Side-chain edits in a minibinder against a Telmatospirillum siberiense mobilization protein

Target, the mobilization protein or possibly one domain of it: MLDQAREATMGQVEELEARRAKLEARLAEVKRRQKAVEQAAVARTASADRKVDARRKIVLGGVLLALLRSNPAALDYMRRALPPLAAERDRPLLTTVLDGLGAPVSGQNGDRAVV

Starting binder: VAEAIFDALERLARRARSGGDPNAPGLRAVLQVLEQAVRRVASSGDVSEEERREMIEALREAMRTIREALDD

The predicted pose of the binder on its target:
């Protein structure tokens, strides 16, 4: 009698564990689908925002670069402060551009007068 | 490169806000450049009115952050 009751309890536990595993697999599938849908929506929104944002940044950056040529104090400060704050891939480009803006008049080289 | 300049400027404003930069004269010079940029964008005919407004707002946000860093 005790052995039959114990077997029935063990069988019930095994069945409940199987149901739990099935539910957990179903939940994992639902979570995976939700994440995929959320990621797709984020990607579409981010792509549209990046196109608008990139055009805006190009115009603003061009204006700032032009104005920095006429403000040596701001240019000097930005030459020192901006490169450490930039993404690593952008640092050489920023350093080169900012150095070019502040090039001394006497520093013009005939070999580099093209453009 | 223009994109990198603006992104770095935004980071500069945040760094100045946190009080890590003692160069107040340099920050004031940057503010002057930003004020001139607002005027130049405001008179620009190359962008739509909505784009112009958004660009001016971005410039003014950076200016506010820098001014707050200078006042602190």
């Amino acid at each position: 009698m005790l052995d039959q009751a114990r077997e029935a309890t063990m069988g019930q536990v095994e069945e409940l564990e199987a149901r739990r595993a099935k539910l957990e697999a179903r939940l994992a599938e639902v979570k995976r689908r939700q994440k995929a849908v959320e990621q797709a929506a984020v990607a579409r929104t981010a792509s549209a925002d990046r196109k608008v944002d990139a055009r805006r940044k190009i115009v603003l950056g061009g204006v700032l670069l032009a104005l920095l040529r006429s403000n040596p104090a701001a240019l000097d400060y930005m030459r020192r402060a901006l490169p450490p704050l930039a993404a690593e891939r952008d640092r050489p480009l920023l350093t080169t551009v900012l150095d070019g803006l502040g090039a001394p008049v006497s520093g013009q080289n005939g070999d580099r007068a093209v453009v | 490169v223009a994109e990198a300049i603006f992104d770095a400027l935004e980071r500069l404003a945040r760094r100045a806000r946190s009080g890590g930069d003692p160069n107040a004269p340099g920050l004031r010079a940057v503010l002057q450049v930003l004020e001139q940029a607002v005027r130049r964008v405001a008179s620009s005919g190359d962008v739509s009115e909505e784009e112009r407004r958004e660009m001016i707002e971005a410039l003014r946000e950076a200016m506010r952050t820098i001014r707050e860093a200078l006042d602190d």

All structures and binding effects described here are computed predictions, and none has been measured experimentally.

1. The first variant combines I5V and R11Y in binder helix 1 with V33P in helix 2. The starting design, which is the running best, cannot be placed reliably on the target, so the old residues have no assignable contacts. When introduced into this binder, the edits are predicted to impair binding, and they are dropped. The placement remains uncertain. Proline lacks a backbone NH and may disrupt helix 2, but its effect cannot be separated from those of the other edits.

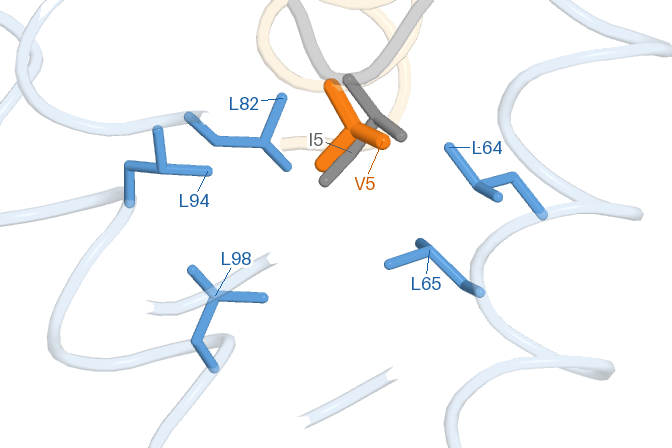
I5V with target L64, L65, L82, L94 and L98; close-ups show the old side chain in gray, the new one in orange and target residues in blue. The close-ups each come from a single predicted structure, whose polar contacts are dashed; the discussion ignores those that don't recur across predictions.

2. V30A shortens a hydrophobic side chain in helix 2 whose partners are undefined in the starting design. The expected effect on affinity is detrimental, and V30 stays. The variant has no dependable pose either. A loss of useful nonpolar surface is plausible, although no contacts are available to confirm it.

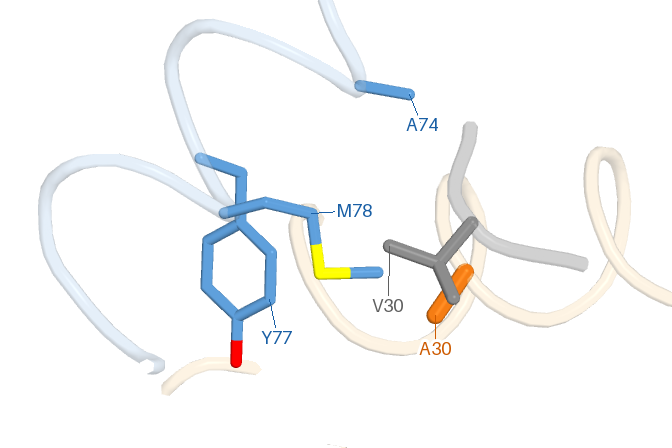
V30A with target A74, Y77 and M78.

3. Q32E replaces a neutral amide in helix 2, also without known partners, with a carboxylate of similar size. With this edit, predicted binding holds steady, and the running best is unchanged. E32 only grazes target N71, which suggests a peripheral position where the added charge matters little.

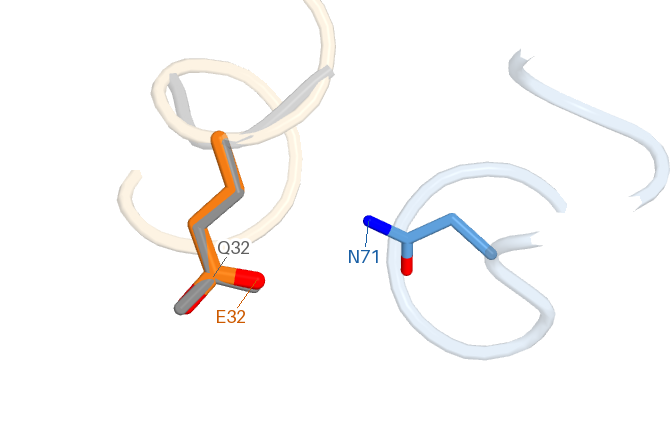
Q32E with target N71.

4. L9M exchanges a branched hydrophobic residue in helix 1, so far without assigned contacts, for a more flexible one. On this prediction, the edit would make binding no different, and it is not kept. The pose is still unresolved, so little can be read into the result beyond the chemical similarity of leucine and methionine.

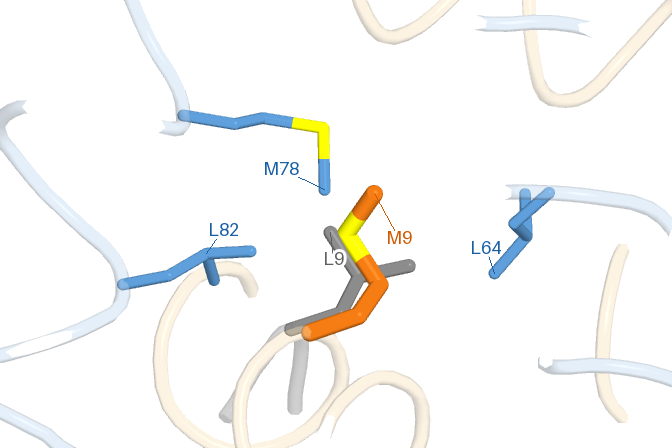
L9M with target L64, M78 and L82.

5. G26F puts an aromatic ring on a helix 2 position that has no side chain and no established target neighbors. In this binder, the edit is predicted to impair binding, and glycine is retained. No trustworthy pose emerges. The position may have little room for bulk, but there are no contacts to test that idea against.

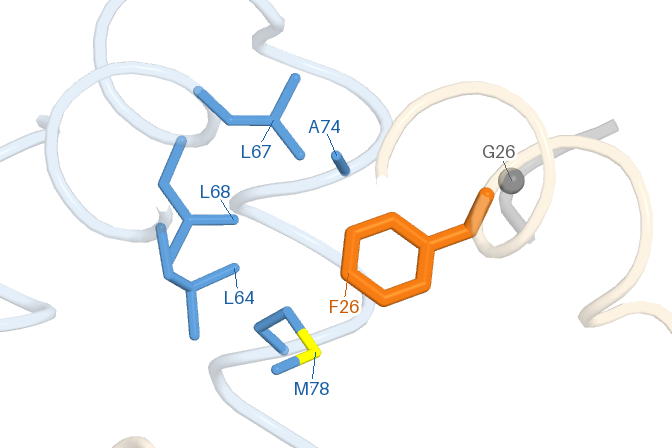
G26F with target L64, L67, L68, A74 and M78, the old binder being overlaid on the new pose.

6. L12M alters another helix 1 leucine whose contacts are unknown in the running best. No effect on affinity is expected, and L12 stays. In the variant, M12 rests against target Y77, A81, L82 and L85. This largely nonpolar patch probably suits either side chain, leaving methionine with no advantage.

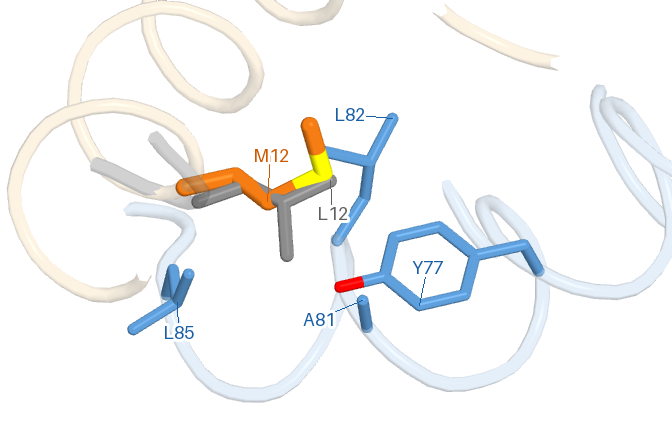
L12M with target Y77, A81, L82 and L85.

7. R11K swaps one positive side chain for another in helix 1, where the arginine has no defined partner. With R11K, modelled binding is essentially unchanged, and the edit is set aside. K11 cannot be located confidently against the target. Conserving the charge and a long aliphatic stem may be why the exchange makes so little difference.

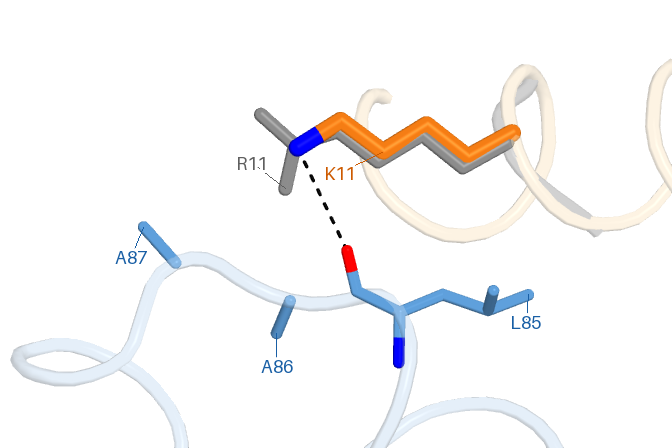
R11K with target L85, A86 and A87.

8. A58M extends a small helix 3 residue, with no assignable contacts, into a long nonpolar one. On this prediction, the edit would make binding stronger, and the variant becomes the running best. The binder now has a defined pose, in which M58 lies against target R56, K57 and L60. Methionine can cover both a leucine and the aliphatic stems of basic residues, and this added reach probably helps anchor helix 3.

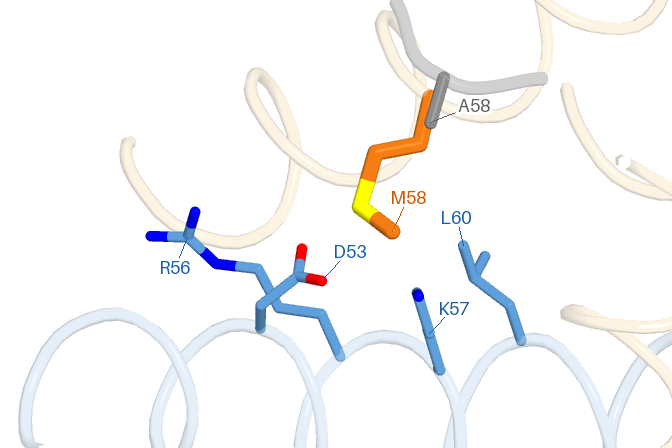
A58M with target D53, R56, K57 and L60.

9. N23F, E54D and M55H are made together. Binder N23, in the loop before helix 2, contacts target Y77. In helix 3, E54 lies against target R56 and forms a salt bridge with it, while M55 meets target R56, V59 and L60. Introduced into this binder, the set is predicted to impair binding and is discarded. The pose becomes uncertain again. Aspartate has less reach than glutamate, histidine is more polar than methionine, and phenylalanine adds bulk to the loop; any of these could contribute.

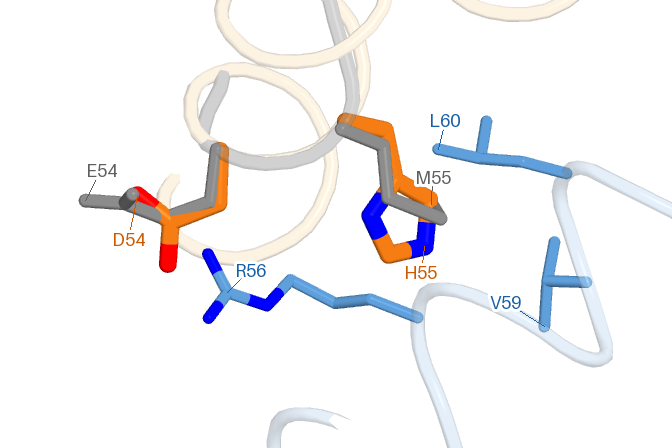
M55H and E54D with target R56, V59 and L60.

10. E10Q removes the charge from a helix 1 residue that makes only slight contact with target K57. No change in affinity is expected, so the running best keeps E10. Q10 brushes the same lysine. In this pose the interaction appears too marginal for the choice between acid and amide to matter.

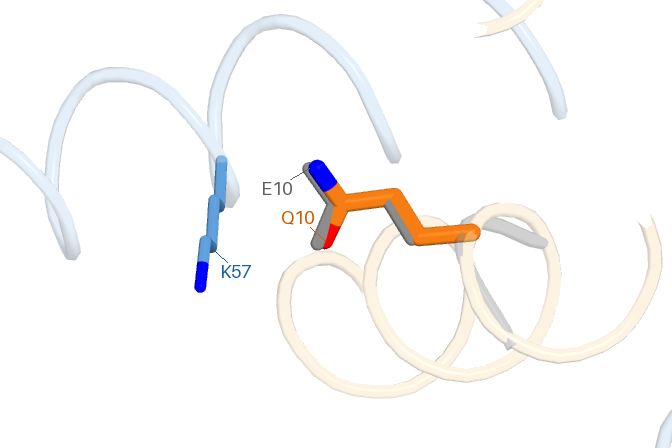
E10Q with target K57.

11. I5A trims a helix 1 isoleucine that sits against target L65 and L94. With I5A, predicted binding improves, and the edit joins A58M in the running best. A5 retains L65 and gives up L94, but contacts appear further along the helix: binder A8 and R15 meet target L85, and binder L9 meets target L64. The likely explanation is that isoleucine holds the helix slightly away from the target, whereas alanine lets more of its length settle onto the surface.

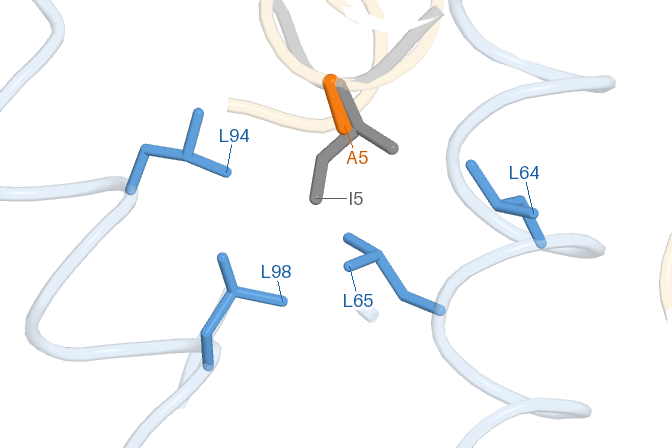
I5A with target L64, L65, L94 and L98.

12. L27A shortens a helix 2 leucine that leans on target Y77. On this prediction, the edit would make binding weaker, and L27 is retained. A27 scarcely reaches the tyrosine, and helix 1 loses the contacts of binder L9 with target L64 and binder R15 with target L85. The leucine probably both covers the aromatic ring and supports the seating of the neighboring helix.

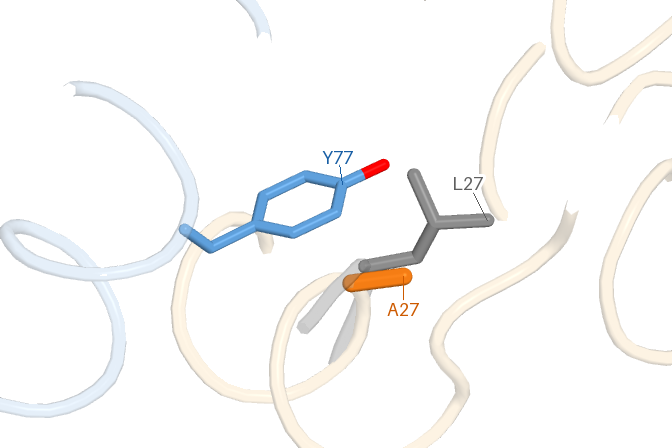
L27A with target Y77.

13. R40V replaces a helix 2 arginine that lies across target V63 and L67. When introduced into this binder, it has no predicted effect on binding and is not carried forward. V40 touches the same residues. Arginine presumably engages this hydrophobic patch through its aliphatic stem, a role that valine can fill without the charge.

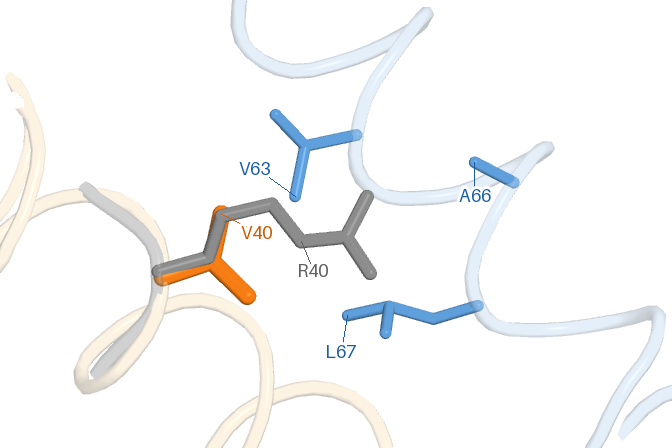
R40V with target V63, A66 and L67.

14. A16V enlarges a helix 1 residue that has no persistent contact with the target. The expected effect on affinity is negligible, and A16 stays. V16 makes glancing contact with target Y77, while binder L9 and R15 lose their hold on target L64 and L85, respectively. The contacts do not explain why these losses carry no clear cost.

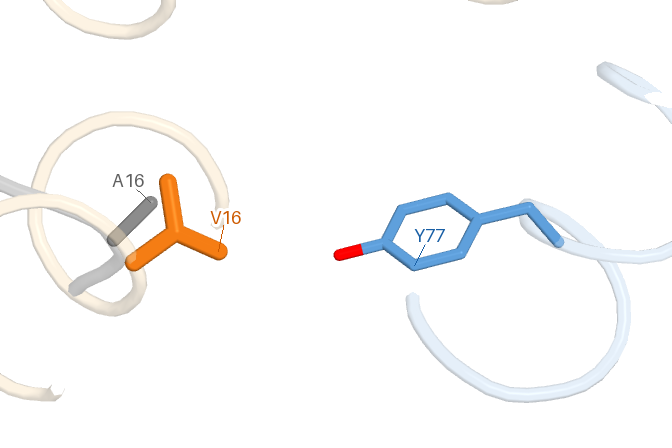
A16V with target Y77.

15. L9T places a smaller, partly polar side chain at the helix 1 position that contacts target L64. With L9T, modelled binding holds steady, and the running best is unchanged. T9 meets both L64 and M78 of the target, and binder F6 also reaches L64. A small rearrangement may compensate for the lost bulk. Together with L9M, this suggests a fairly tolerant position.

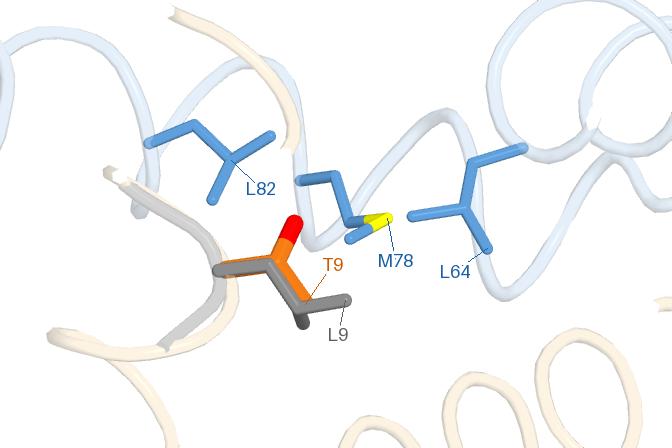
L9T with target L64, M78 and L82.

16. N23D, R40I and M55A span the loop and helices 2 and 3. Binder N23 touches target Y77, R40 covers target V63 and L67, and M55 contacts target R56, V59 and L60. On this prediction, the combination would make binding weaker, and it is dropped. D23 keeps Y77 and adds a salt bridge to target R80, I40 keeps the arginine's partners, and A55 retains R56 and L60 but loses V59. Reduced hydrophobic coverage at position 55 is a plausible cause, though no variant isolates it. The new salt bridge does not rescue the set.

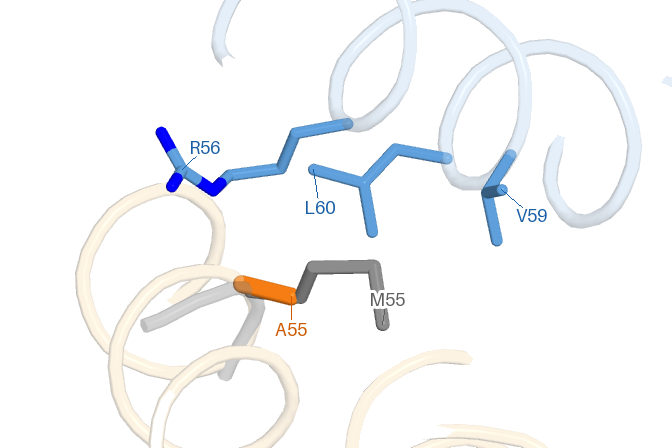
M55A with target R56, V59 and L60.

17. V1W, G26V and E54L are combined. The binder's N-terminal V1 rests on target L93, L94 and V97, G26 just brushes target Y77, and E54 lies against target R56. In this binder, the edits are predicted to impair binding severely, and none is kept. The pose is no longer reliable. Tryptophan may crowd the terminus, and leucine cannot pair with the arginine's charge. Valine may also be too large for position 26, consistent with G26F, but the loss cannot be assigned to one edit.

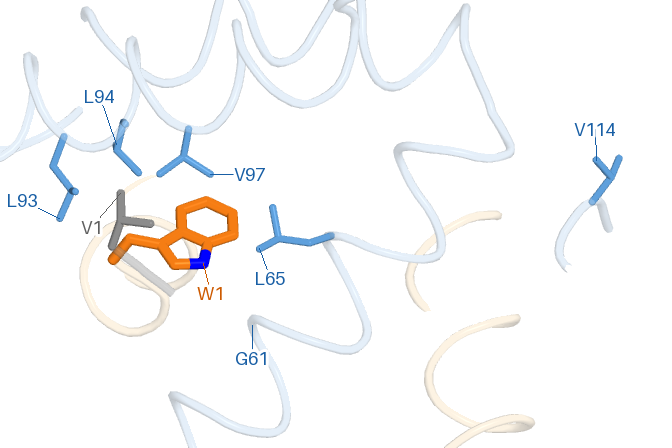
V1W with target G61, L65, L93, L94, V97 and V114.

18. V1S and A2N alter the N-terminus and the start of helix 1, accompanied by R40I in helix 2. Binder V1 contacts target L93, L94 and V97, A2 contacts target I58 and G61, and R40 contacts target V63 and L67. The expected effect on affinity is strongly beneficial, and all three edits enter the running best. S1 only skims L93 and V97, N2 extends its contacts to target G62, and I40 keeps the same hydrophobic partners. Binder M58 also regains a contact with target K57 that had lapsed. Serine and asparagine both suit the start of a helix and may let it fit closely against the target's glycines, while isoleucine matches its nonpolar patch. Credit belongs to the set, particularly as R40I is also present in the discarded variant 16.

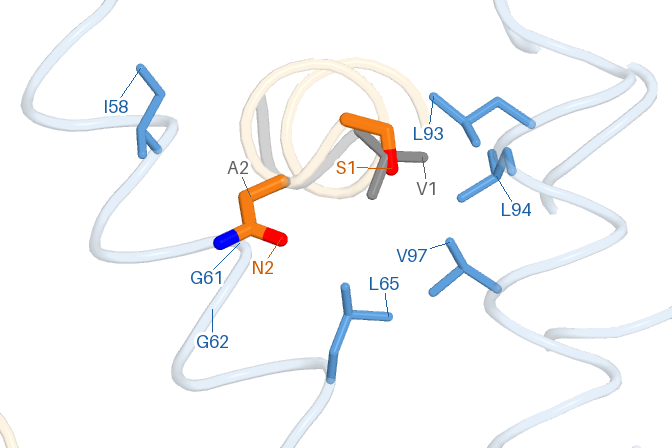
A2N and V1S with target I58, G61, G62, L65, L93, L94 and V97.

19. E3A and A5F in helix 1 are combined with L34V in helix 2. Binder E3 touches target A54 and K57, A5 touches target L65, and L34 has no lasting target contact. With these edits, predicted binding weakens, and the running best stands. A3 retains only K57, V34 grazes target L64, and F5 spreads across target G61, L64, L65, L68, M78, L82 and L94. Binder N2 gains a hydrogen bond to the backbone of target I58, F6 reaches target L64, and V30 reaches target A74. However, N2 loses target G62, L9 loses target L64, and binder E10 loses a salt bridge to target K57 that the running best now makes. The ring may displace helix 1 despite its extensive contacts, in keeping with I5A, although E3A and L34V could share responsibility.

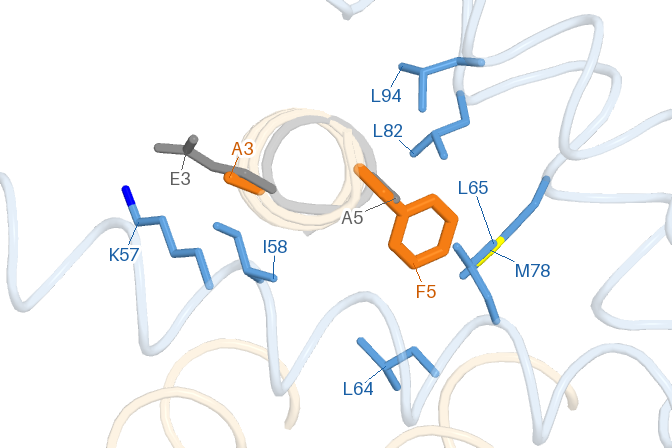
A5F and E3A with target K57, I58, L64, L65, M78, L82 and L94.

The best design overall is variant 18, carrying V1S, A2N, I5A, R40I and A58M. It has a confidently modelled interface and is predicted to bind far better than the starting design.

Final binder: SNEAAFDALERLARRARSGGDPNAPGLRAVLQVLEQAVRIVASSGDVSEEERREMIEMLREAMRTIREALDD

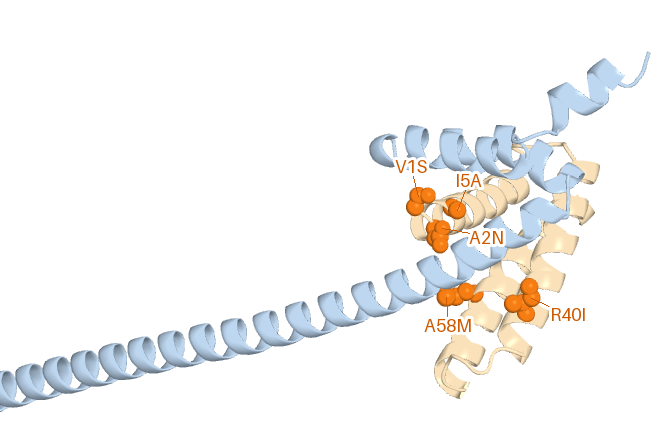
The whole final complex, with the target in pale blue, the binder in pale orange and side chains that differ from the start as orange spheres.

The predictions favor a binder that covers the target's hydrophobic helical surface while leaving helix 1 room to lie close. Along that helix, they favor alanine at position 5, against target L65, and small polar residues at positions 1 and 2, the latter as part of a joint edit. Binder A8, L9 and L12 supply nonpolar contact with target L64, Y77, A81, L82 and L85. In helix 2, position 27 appears to need a substantial hydrophobic side chain against target Y77, supported by V30 on target Y77 and M78. Binder V33 and I40 cover the region around target L67, and position 40 needs no charge. In helix 3, long, flexible nonpolar residues suit positions 55 and 58, where they span target L60 and the stem of R56, with the clearest evidence at 58.

Polar contacts border this surface in the final model. Binder D7 and E10 pair with target K57, E51 pairs with target R56, D21 hydrogen-bonds to target Y77, and R11 hydrogen-bonds to the backbone of target L85. Their individual value is not established. The predictions argue against bulk at positions 5 and 26 and against trimming 27 or 30 to alanine. More tentatively, since the evidence comes from combined edits, they disfavor proline in helix 2, tryptophan at the N-terminus and replacing E54 or M55. They reward a close fit along the whole helix over extra contacts at any single residue.